# Reshaping a nanobody against a bacterial antibiotic biosynthesis monooxygenase

The nanobody in this example covered a surface of a bacterial antibiotic biosynthesis monooxygenase made of a helical face, the loop that follows it and the adjoining strands. Nonpolar side chains share this surface with several acidic ones. All structures and binding effects described here were computed, and only experiments could confirm them.

Target sequence: MAIVMVSDAGTDTVEQYDQIINQLDEAGYGNPQGRLSHTAALKDNGSYFVVDVWESAEDLERFAQVLVPLIEAVGGVAPDLKISPLHSMINGR

Starting nanobody: QVQLQESGGGLVQAGGSLRLSCAASGTISVLSKMGWYRQAPGKERELVAGISRTGSANYADSVKGRFTISRDNAKNTVYLQMNSLKPEDTAVYYCAVKNFVPSSPSYFETYWGQGTQVTVSS

Predicted structure:
């Protein structure tokens, strides 16, 4: 079942986000299997939050095994997650 | 699926220190969070400290600067160092794991230890 994931990075910086994205790309995980969309938004405190749509919670868990060590490597923290079943997804042009 | 074993509670005088340990067994997701909660008689269970797999910690305001949470990933064990203890810290302390379980209807399952008593005398 597809899911929506909201991940709040707390006080981790946008620079740390960019570094993680670059490392994922270099490792071949820039487009991980099962991630339908990825959106990162800026917060007032200089941090960010992420909204993902995944084909399954299992796909998210598999990706997390790659992602969490990269977060650790840049001195970031494991994200605070909220996960809900996908009800509807409407894409823009 | 996850079993938790606390240890280290006891009786201590105000100003003293205790170190709580919690060993976890079973399958724990890299997206899990571990922590300590406490419950005093007649009060609701409250968060004391939480720690992510990466070692980032958060604390209740009432314990900041006095308590330190840490973890040993190799032993799958979380610790709570409690310094400068006060009588109001008296409670049963519970270890908890909020585990990511993809097959769960809520995607997360929280597992609790049985609790360890901490008593701080004046």
């Amino acid at each position: 079942m597809a899911i929506v994931m909201v991940s709040d990075a707390g006080t981790d910086t946008v620079e740390q986000y960019d570094q993680i994205i670059n490392q994922l790309d270099e490792a071949g995980y820039g487009n991980p299997q099962g991630r339908l969309s990825h959106t990162a938004a800026l917060k007032d405190n200089g941090s960010y939050f992420v909204v993902d749509v995944w084909e399954s919670a299992e796909d998210l868990e598999r990706f997390a095994q790659v992602l969490v060590p990269l977060i650790e490597a840049v001195g970031g923290v494991a994200p605070d997650l909220k996960i809900s079943p996908l009800h509807s997804m409407i894409n823009g042009r | 699926q996850v079993q938790l074993q606390e240890s280290g509670g006891g009786l201590v005088q105000a100003g003293g220190s205790l170190r709580l340990s919690c060993a976890a067994s079973g399958t724990i997701s890299v997206l899990s969070k571990m922590g300590w909660y406490r419950q005093a008689p007649g009060k609701e269970r409250e968060l004391v400290a939480g720690i992510s797999r990466t070692g980032s910690a958060n604390y209740a305001d009432s314990v900041k600067g006095r308590f330190t949470i840490s973890r040993d990933n190799a032993k799958n064990t979380v610790y709570l160092q409690m310094n400068s203890l006060k009588p109001e810290d008296t409670a049963v302390y519970y270890c908890a794991v909020k585990n990511f379980v993809p097959s769960s209807p809520s995607y997360f399952e929280t597992y609790w230890g049985q609790g360890t008593q901490v008593t701080v005398s004046s």

Residues are numbered sequentially along each chain, without an antibody numbering scheme. At the start, the nanobody's CDR1 loop lay against the helical face, its CDR2 met the target's Glu72, Val77 and Ala78, and its CDR3 spanned the helix around Ala57 and the strand around Ile83. Each step altered the working design, meaning the best nanobody up to that point.

## Step 1: S56D

S56D, in CDR2, left predicted binding about the same and was not kept. Aspartate rested against the target's Val77 just as serine had, and that nonpolar neighbor offered its charge no partner. A new contact between the nanobody's Lys33 and the target's Asp80 brought no evident benefit.

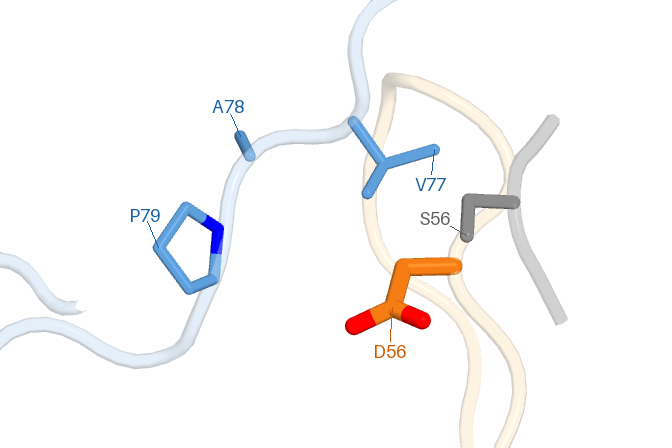
S56D beside the target's Val77, Ala78 and Pro79, with the old side chain in gray, the new one in orange and target residues in blue. Throughout, dashed lines are the polar contacts of just the one model drawn; the text counts only contacts that most of the models share.

## Step 2: Y107F

With Y107F in CDR3, computed binding was essentially unchanged, so tyrosine stayed. Phenylalanine covered the same target patch of Ile3, Ala57, Ile83, Ser84 and Pro85, and also reached Met1. Because the two side chains differ only by a hydroxyl, that group seemed to contribute little.

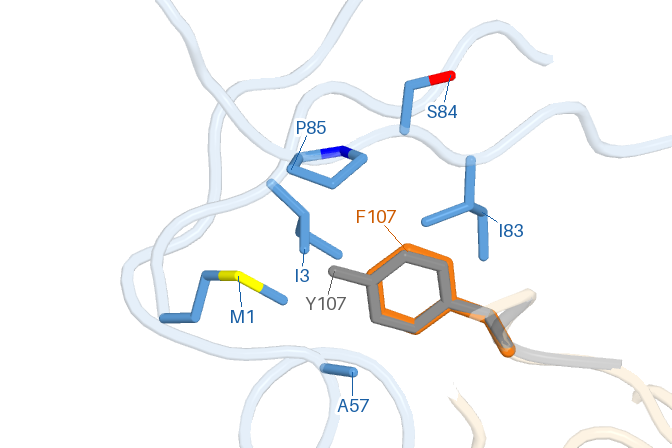
Y107F among the target's Met1, Ile3, Ala57, Ile83, Ser84 and Pro85.

## Step 3: S52K

The nanobody with S52K was predicted to bind more tightly and became the working design. Ser52, in CDR2, had only grazed the target's Ala78. The longer lysine lay along Val77 and Ala78, hydrogen-bonded to the Ala78 backbone and formed a salt bridge with Asp80. Its hydrocarbon stem and charged tip probably suited this partly nonpolar, partly acidic loop.

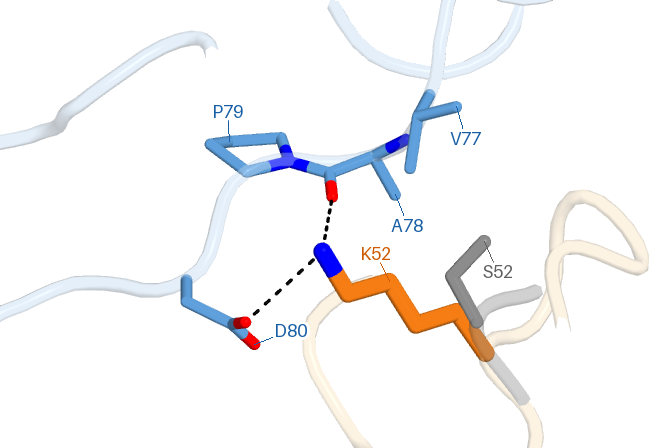
S52K next to the target's Val77, Ala78, Pro79 and Asp80.

## Step 4: V30M+K52Y+T54Y+P102V

V30M+K52Y+T54Y+P102V scored far below the working design and was discarded. In CDR2, Tyr52 still touched the target's Ala78 but lacked lysine's hydrogen bond and salt bridge. Tyr54 lay against the target's Val68 and Glu72, giving up threonine's hydrogen bond to the Ala78 backbone. In CDR1, Met30 traded the target's Ala64 for Pro69, while Val102 in CDR3 retained proline's partners. The loosened hold on the target loop was a plausible cause, although no change was tested alone.

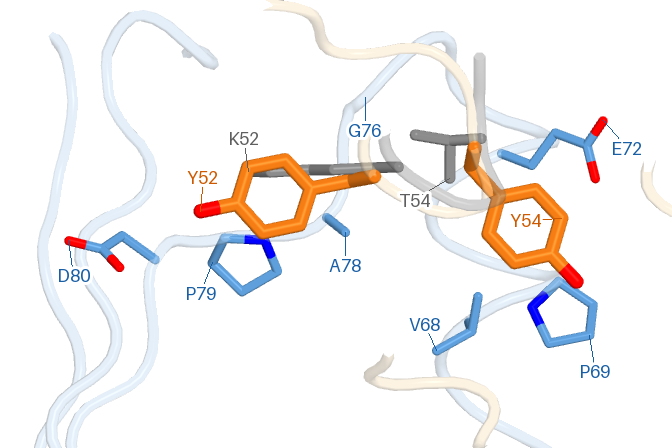
T54Y and K52Y near the target's Val68, Glu72, Ala78 and Asp80.

## Step 5: F108W

F108W was expected neither to help nor to hurt, and phenylalanine remained. Phe108, in CDR3, had leaned on the target's Ile83, whereas tryptophan only brushed Leu81 and Ile83. The larger ring apparently found no closer fit.

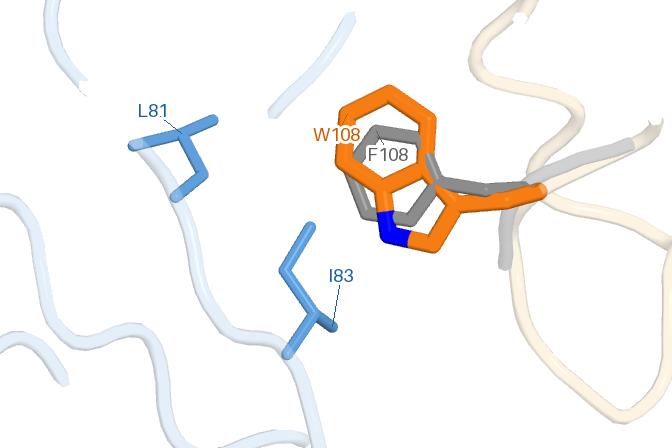
F108W beside the target's Leu81 and Ile83.

## Step 6: Y107I

Y107I lowered computed binding and was set aside. Of the target patch that tyrosine had covered, isoleucine reached only Ile83, leaving Ile3, Ala57, Ser84 and Pro85. Taken with the neutral result for phenylalanine, this suggested that the site needed the reach of a broad, flat ring, which a shorter hydrophobic side chain could not supply.

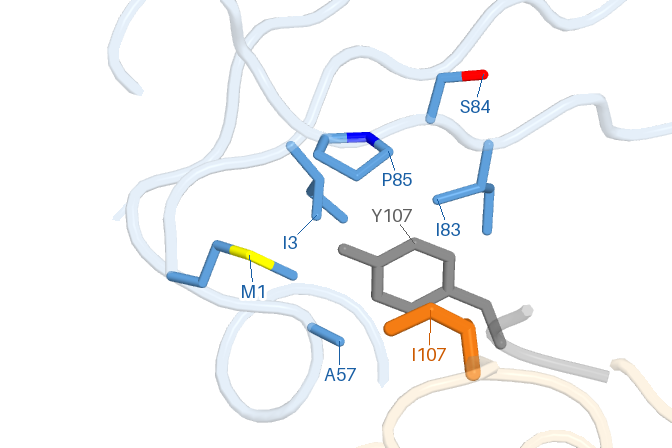
Y107I with the target's Ile3, Ala57, Ile83, Ser84 and Pro85.

## Step 7: P102L

After P102L, the nanobody was predicted to bind more weakly, so proline was retained. Pro102 had sat against the target's Ala57, Glu58 and Glu61, and leucine missed Glu61. Nearby, the nanobody's Phe100 lost the target's Leu60, and its Tyr107 lost Ser84 and Pro85. Proline restricts the backbone, and it may have held CDR3 in a shape that seated both aromatic rings.

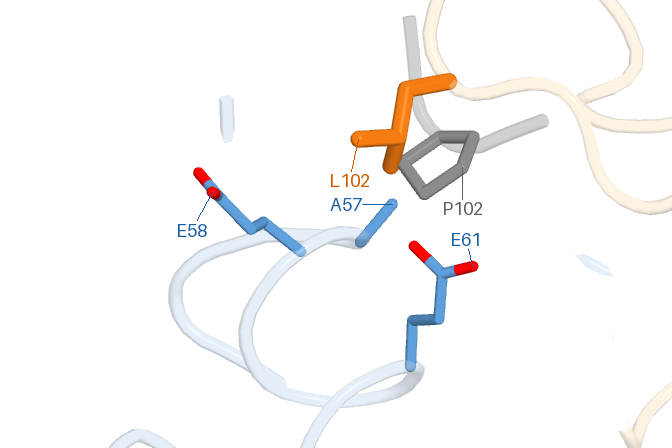
P102L against the target's Ala57, Glu58 and Glu61.

## Step 8: R53Y

Computed binding went up with R53Y, which joined S52K in the working design. Arg53, in CDR2, had formed a salt bridge with the target's Glu72 in the starting model, but by now made only slight contact with it. Tyrosine settled against Val68 on the target helix instead. Covering that nonpolar side chain was probably worth more than a loose pairing of charges.

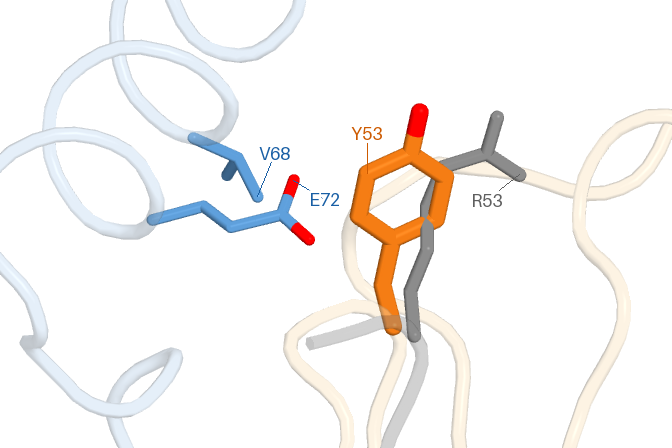
R53Y near the target's Val68 and Glu72.

## Step 9: F108W

F108W, now in the design carrying Tyr53, again made no appreciable difference to predicted binding and was left out. This time tryptophan rested fully against the target's Ile83, as phenylalanine did, but the extra bulk gained no further partner.

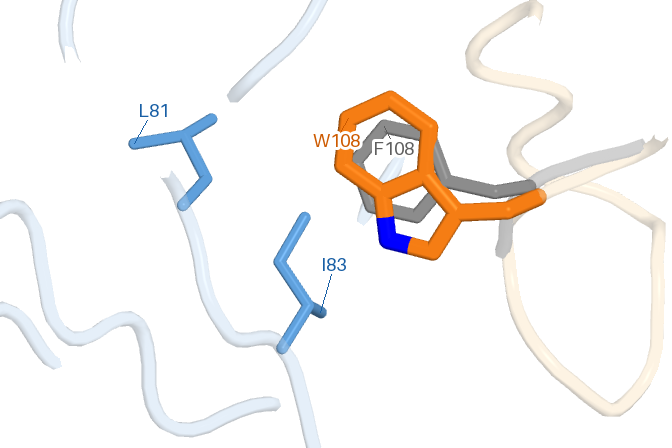
F108W alongside the target's Leu81 and Ile83.

## Step 10: K52V+S56R+P102H+F108S

The combination K52V+S56R+P102H+F108S was expected to hurt binding badly and was dropped. Val52 touched the target's Ala78 but could not reproduce lysine's polar bonds, and Arg56 merely kept the contact with Val77. In CDR3, His102 lost the target's Glu61, and the small Ser108 no longer reached Ile83. With losses in both loops, no single change could be blamed.

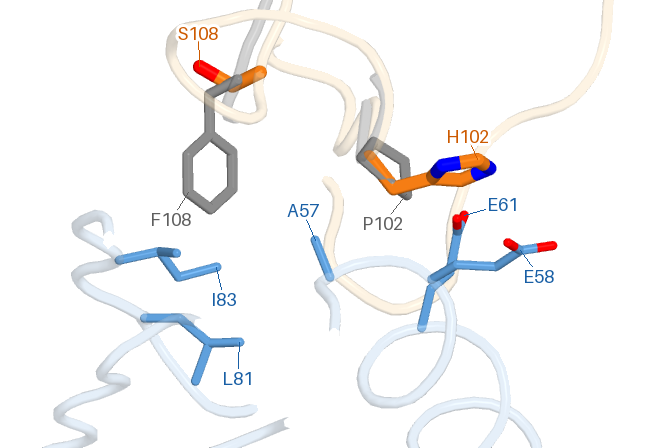
P102H and F108S with the target's Ala57, Glu58, Glu61, Leu81 and Ile83.

## Step 11: Y53K

Y53K scored below the working design, which kept its tyrosine. Lysine gave up the target's Val68 and only skimmed Glu72, much as arginine had. Both basic side chains thus fared worse than the ring, suggesting that the nearby glutamate was an unreliable partner for this position.

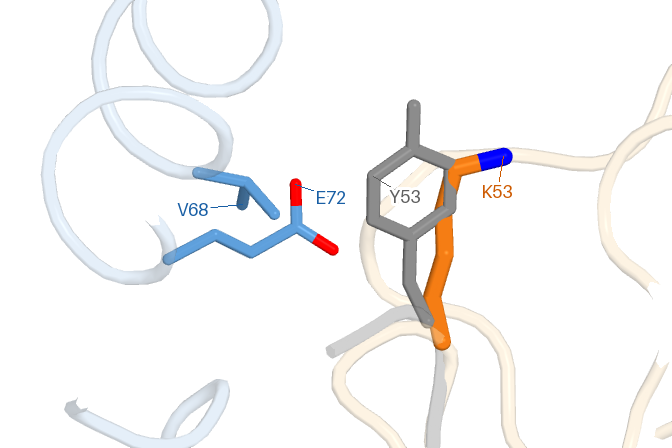
Y53K beside the target's Val68 and Glu72.

## Step 12: T54Y+S56D+F100L+P102N

For T54Y+S56D+F100L+P102N, computed binding went down sharply, and the set was rejected. Phe100 had bridged the target's Ala57, Leu60, Glu61 and Ile83, but leucine met only Glu61. Asn102 made just glancing contact with the target's Ala57 and Glu58. Tyr54 again left the target loop for the helix, while Asp56 stayed against Val77.

The nanobody's Lys52 also lost its close fit against the target's Ala78, and its Tyr53 came off Val68. Scattered gains, including a hydrogen bond from the nanobody's Ser29 to the target's Glu61, evidently did not compensate.

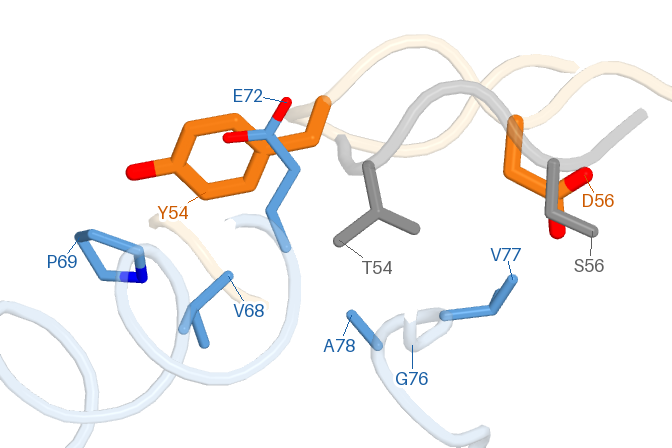
T54Y and S56D near the target's Val68, Pro69, Glu72, Val77 and Ala78.

## Step 13: L31F+T54V+G55R+S56G

With L31F+T54V+G55R+S56G, the nanobody was predicted to bind more tightly, and all four changes entered the working design. In CDR1, Leu31 had touched the target's Ala64 and Leu81. Phenylalanine added Leu60, Val68 and Pro79, spanning the nonpolar surface between helix and loop.

In CDR2, Val54 stayed against the target's Glu72 and Ala78 and hydrogen-bonded to Ala78 backbone to backbone, which needs no side-chain hydroxyl. Gly55 had made no lasting contact, but arginine lay against the target's Gly75 and hydrogen-bonded to the backbone of Glu72 and Gly76. Carbonyls exposed at the end of a helix are natural partners for arginine. Gly56 retained only a light touch on the target's Val77.

The gain came even though the nanobody's Lys52 lost its hydrogen bond and salt bridge. Phe31 and Arg55 were plausible contributors, but neither was isolated.

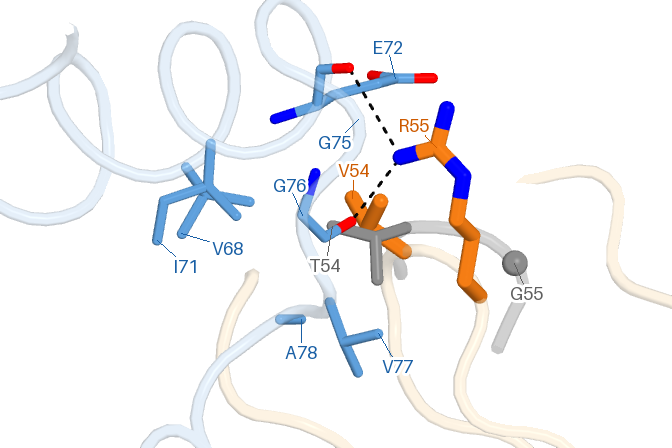
T54V and G55R with the target's Glu72, Gly75, Gly76, Val77 and Ala78.

## Step 14: Y53P

Y53P was expected to hurt binding and was not adopted. Proline touched the target's Ala78 in place of Val68, and the nanobody's Phe31 lost Pro79. The nanobody's Lys33 and Lys52 both formed salt bridges with the target's Asp80, and its Val30 reached Gln65, yet these did not offset the losses. As with arginine and lysine, the absence of a ring against Val68 seemed costly.

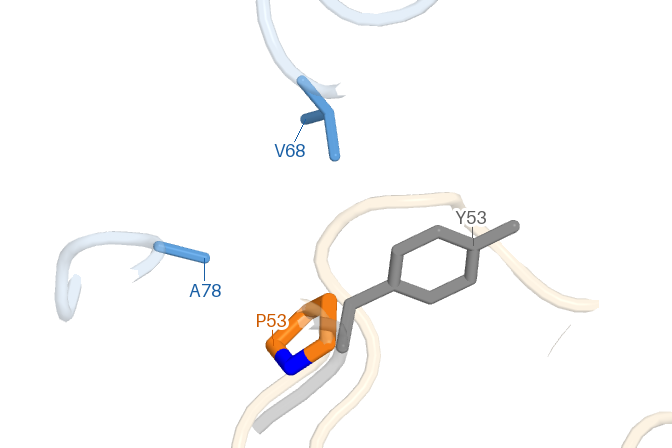
Y53P near the target's Val68 and Ala78.

## Step 15: F31L+V54D+R55G+Y107F

F31L+V54D+R55G+Y107F scored far below the working design and went no further. Leu31 reached only the target's Ala64 and Leu81, and Gly55 lost all of arginine's contacts. Asp54 hydrogen-bonded to the target's Ala78 backbone but placed a negative charge beside Glu72, a possible source of repulsion. Phe107 kept tyrosine's partners.

The nanobody's Tyr53 also slipped off the target's Val68. Although Lys52 regained its bonds to the target's Ala78 and Asp80, these were evidently not enough.

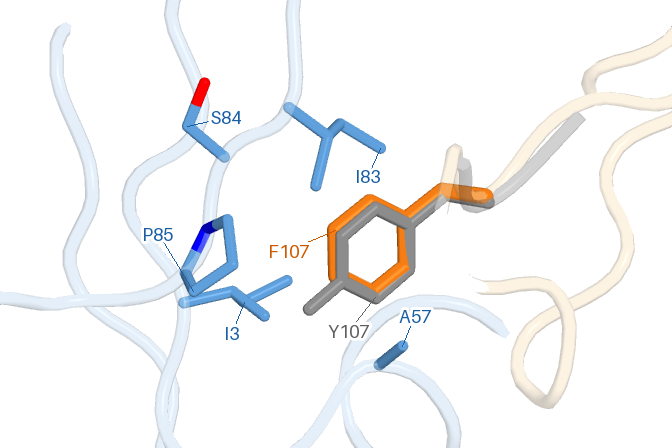
Y107F among the target's Ile3, Ala57, Ile83, Ser84 and Pro85.

## Step 16: F31V+F100D+P102H+Y107H

The variant F31V+F100D+P102H+Y107H was predicted to bind much more weakly, and the working design stood. Val31 kept only the target's Leu81, and His107 only Ala57. His102 just grazed the target's Glu61, while Asp100, a charge where a ring had met nonpolar and acidic residues, made no stable contact.

The nanobody shifted on the target, pulling its Tyr53 from Val68 and its Val54 from Ala78, though its Val30 and Lys33 picked up some contacts. Losing so much nonpolar surface at once probably unseated it.

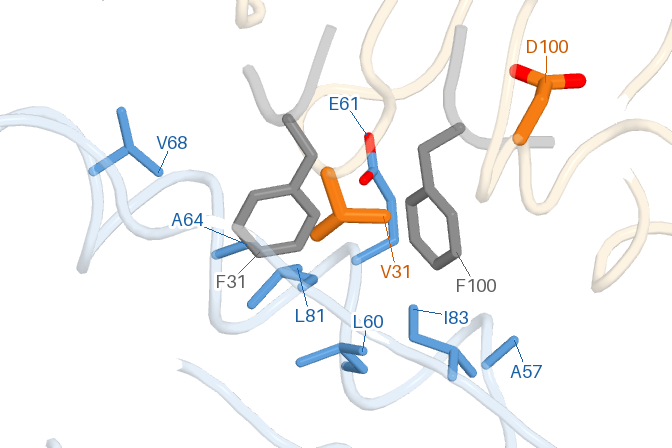
F31V and F100D with the target's Ala57, Leu60, Glu61, Ala64, Val68, Leu81 and Ile83.

## The design with L31F+S52K+R53Y+T54V+G55R+S56G

The best design overall came from step 13. It was predicted to bind much more tightly than the starting nanobody, and its interface was modelled with confidence.

Final nanobody: QVQLQESGGGLVQAGGSLRLSCAASGTISVFSKMGWYRQAPGKERELVAGIKYVRGANYADSVKGRFTISRDNAKNTVYLQMNSLKPEDTAVYYCAVKNFVPSSPSYFETYWGQGTQVTVSS

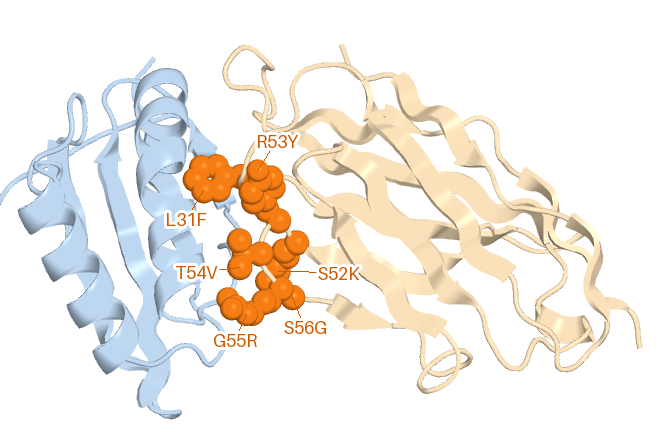
The whole final complex, with the target in pale blue, the nanobody in pale orange and the side chains that differ from the start as orange spheres.

## What this target wants from a binder

The predictions favored aromatic rings over the target's nonpolar patches. Nanobody position 53 did best with tyrosine against Val68, and position 107 with tyrosine or phenylalanine over Ile3, Ile83 and Pro85. The nanobody's Phe31 and Phe100 linked the target helix to its loop and strand, respectively, although both were varied only alongside other changes. Proline was preferred to leucine at position 102, and tryptophan offered nothing over phenylalanine at 108.

Along the target loop, the favored design made hydrogen bonds to exposed backbone, through the main chain of its Val54 and through its Arg55. Lysine was favored over serine at position 52, though its salt bridge to the target's Asp80 did not persist in the final model.

The predictions argued against isoleucine at nanobody position 107 and against a basic residue or proline at 53. Combinations that put tyrosine at 54 or removed the ring at 100 also fared poorly. Above all, they discouraged giving up broad nonpolar contact in exchange for salt bridges to this target's acidic side chains.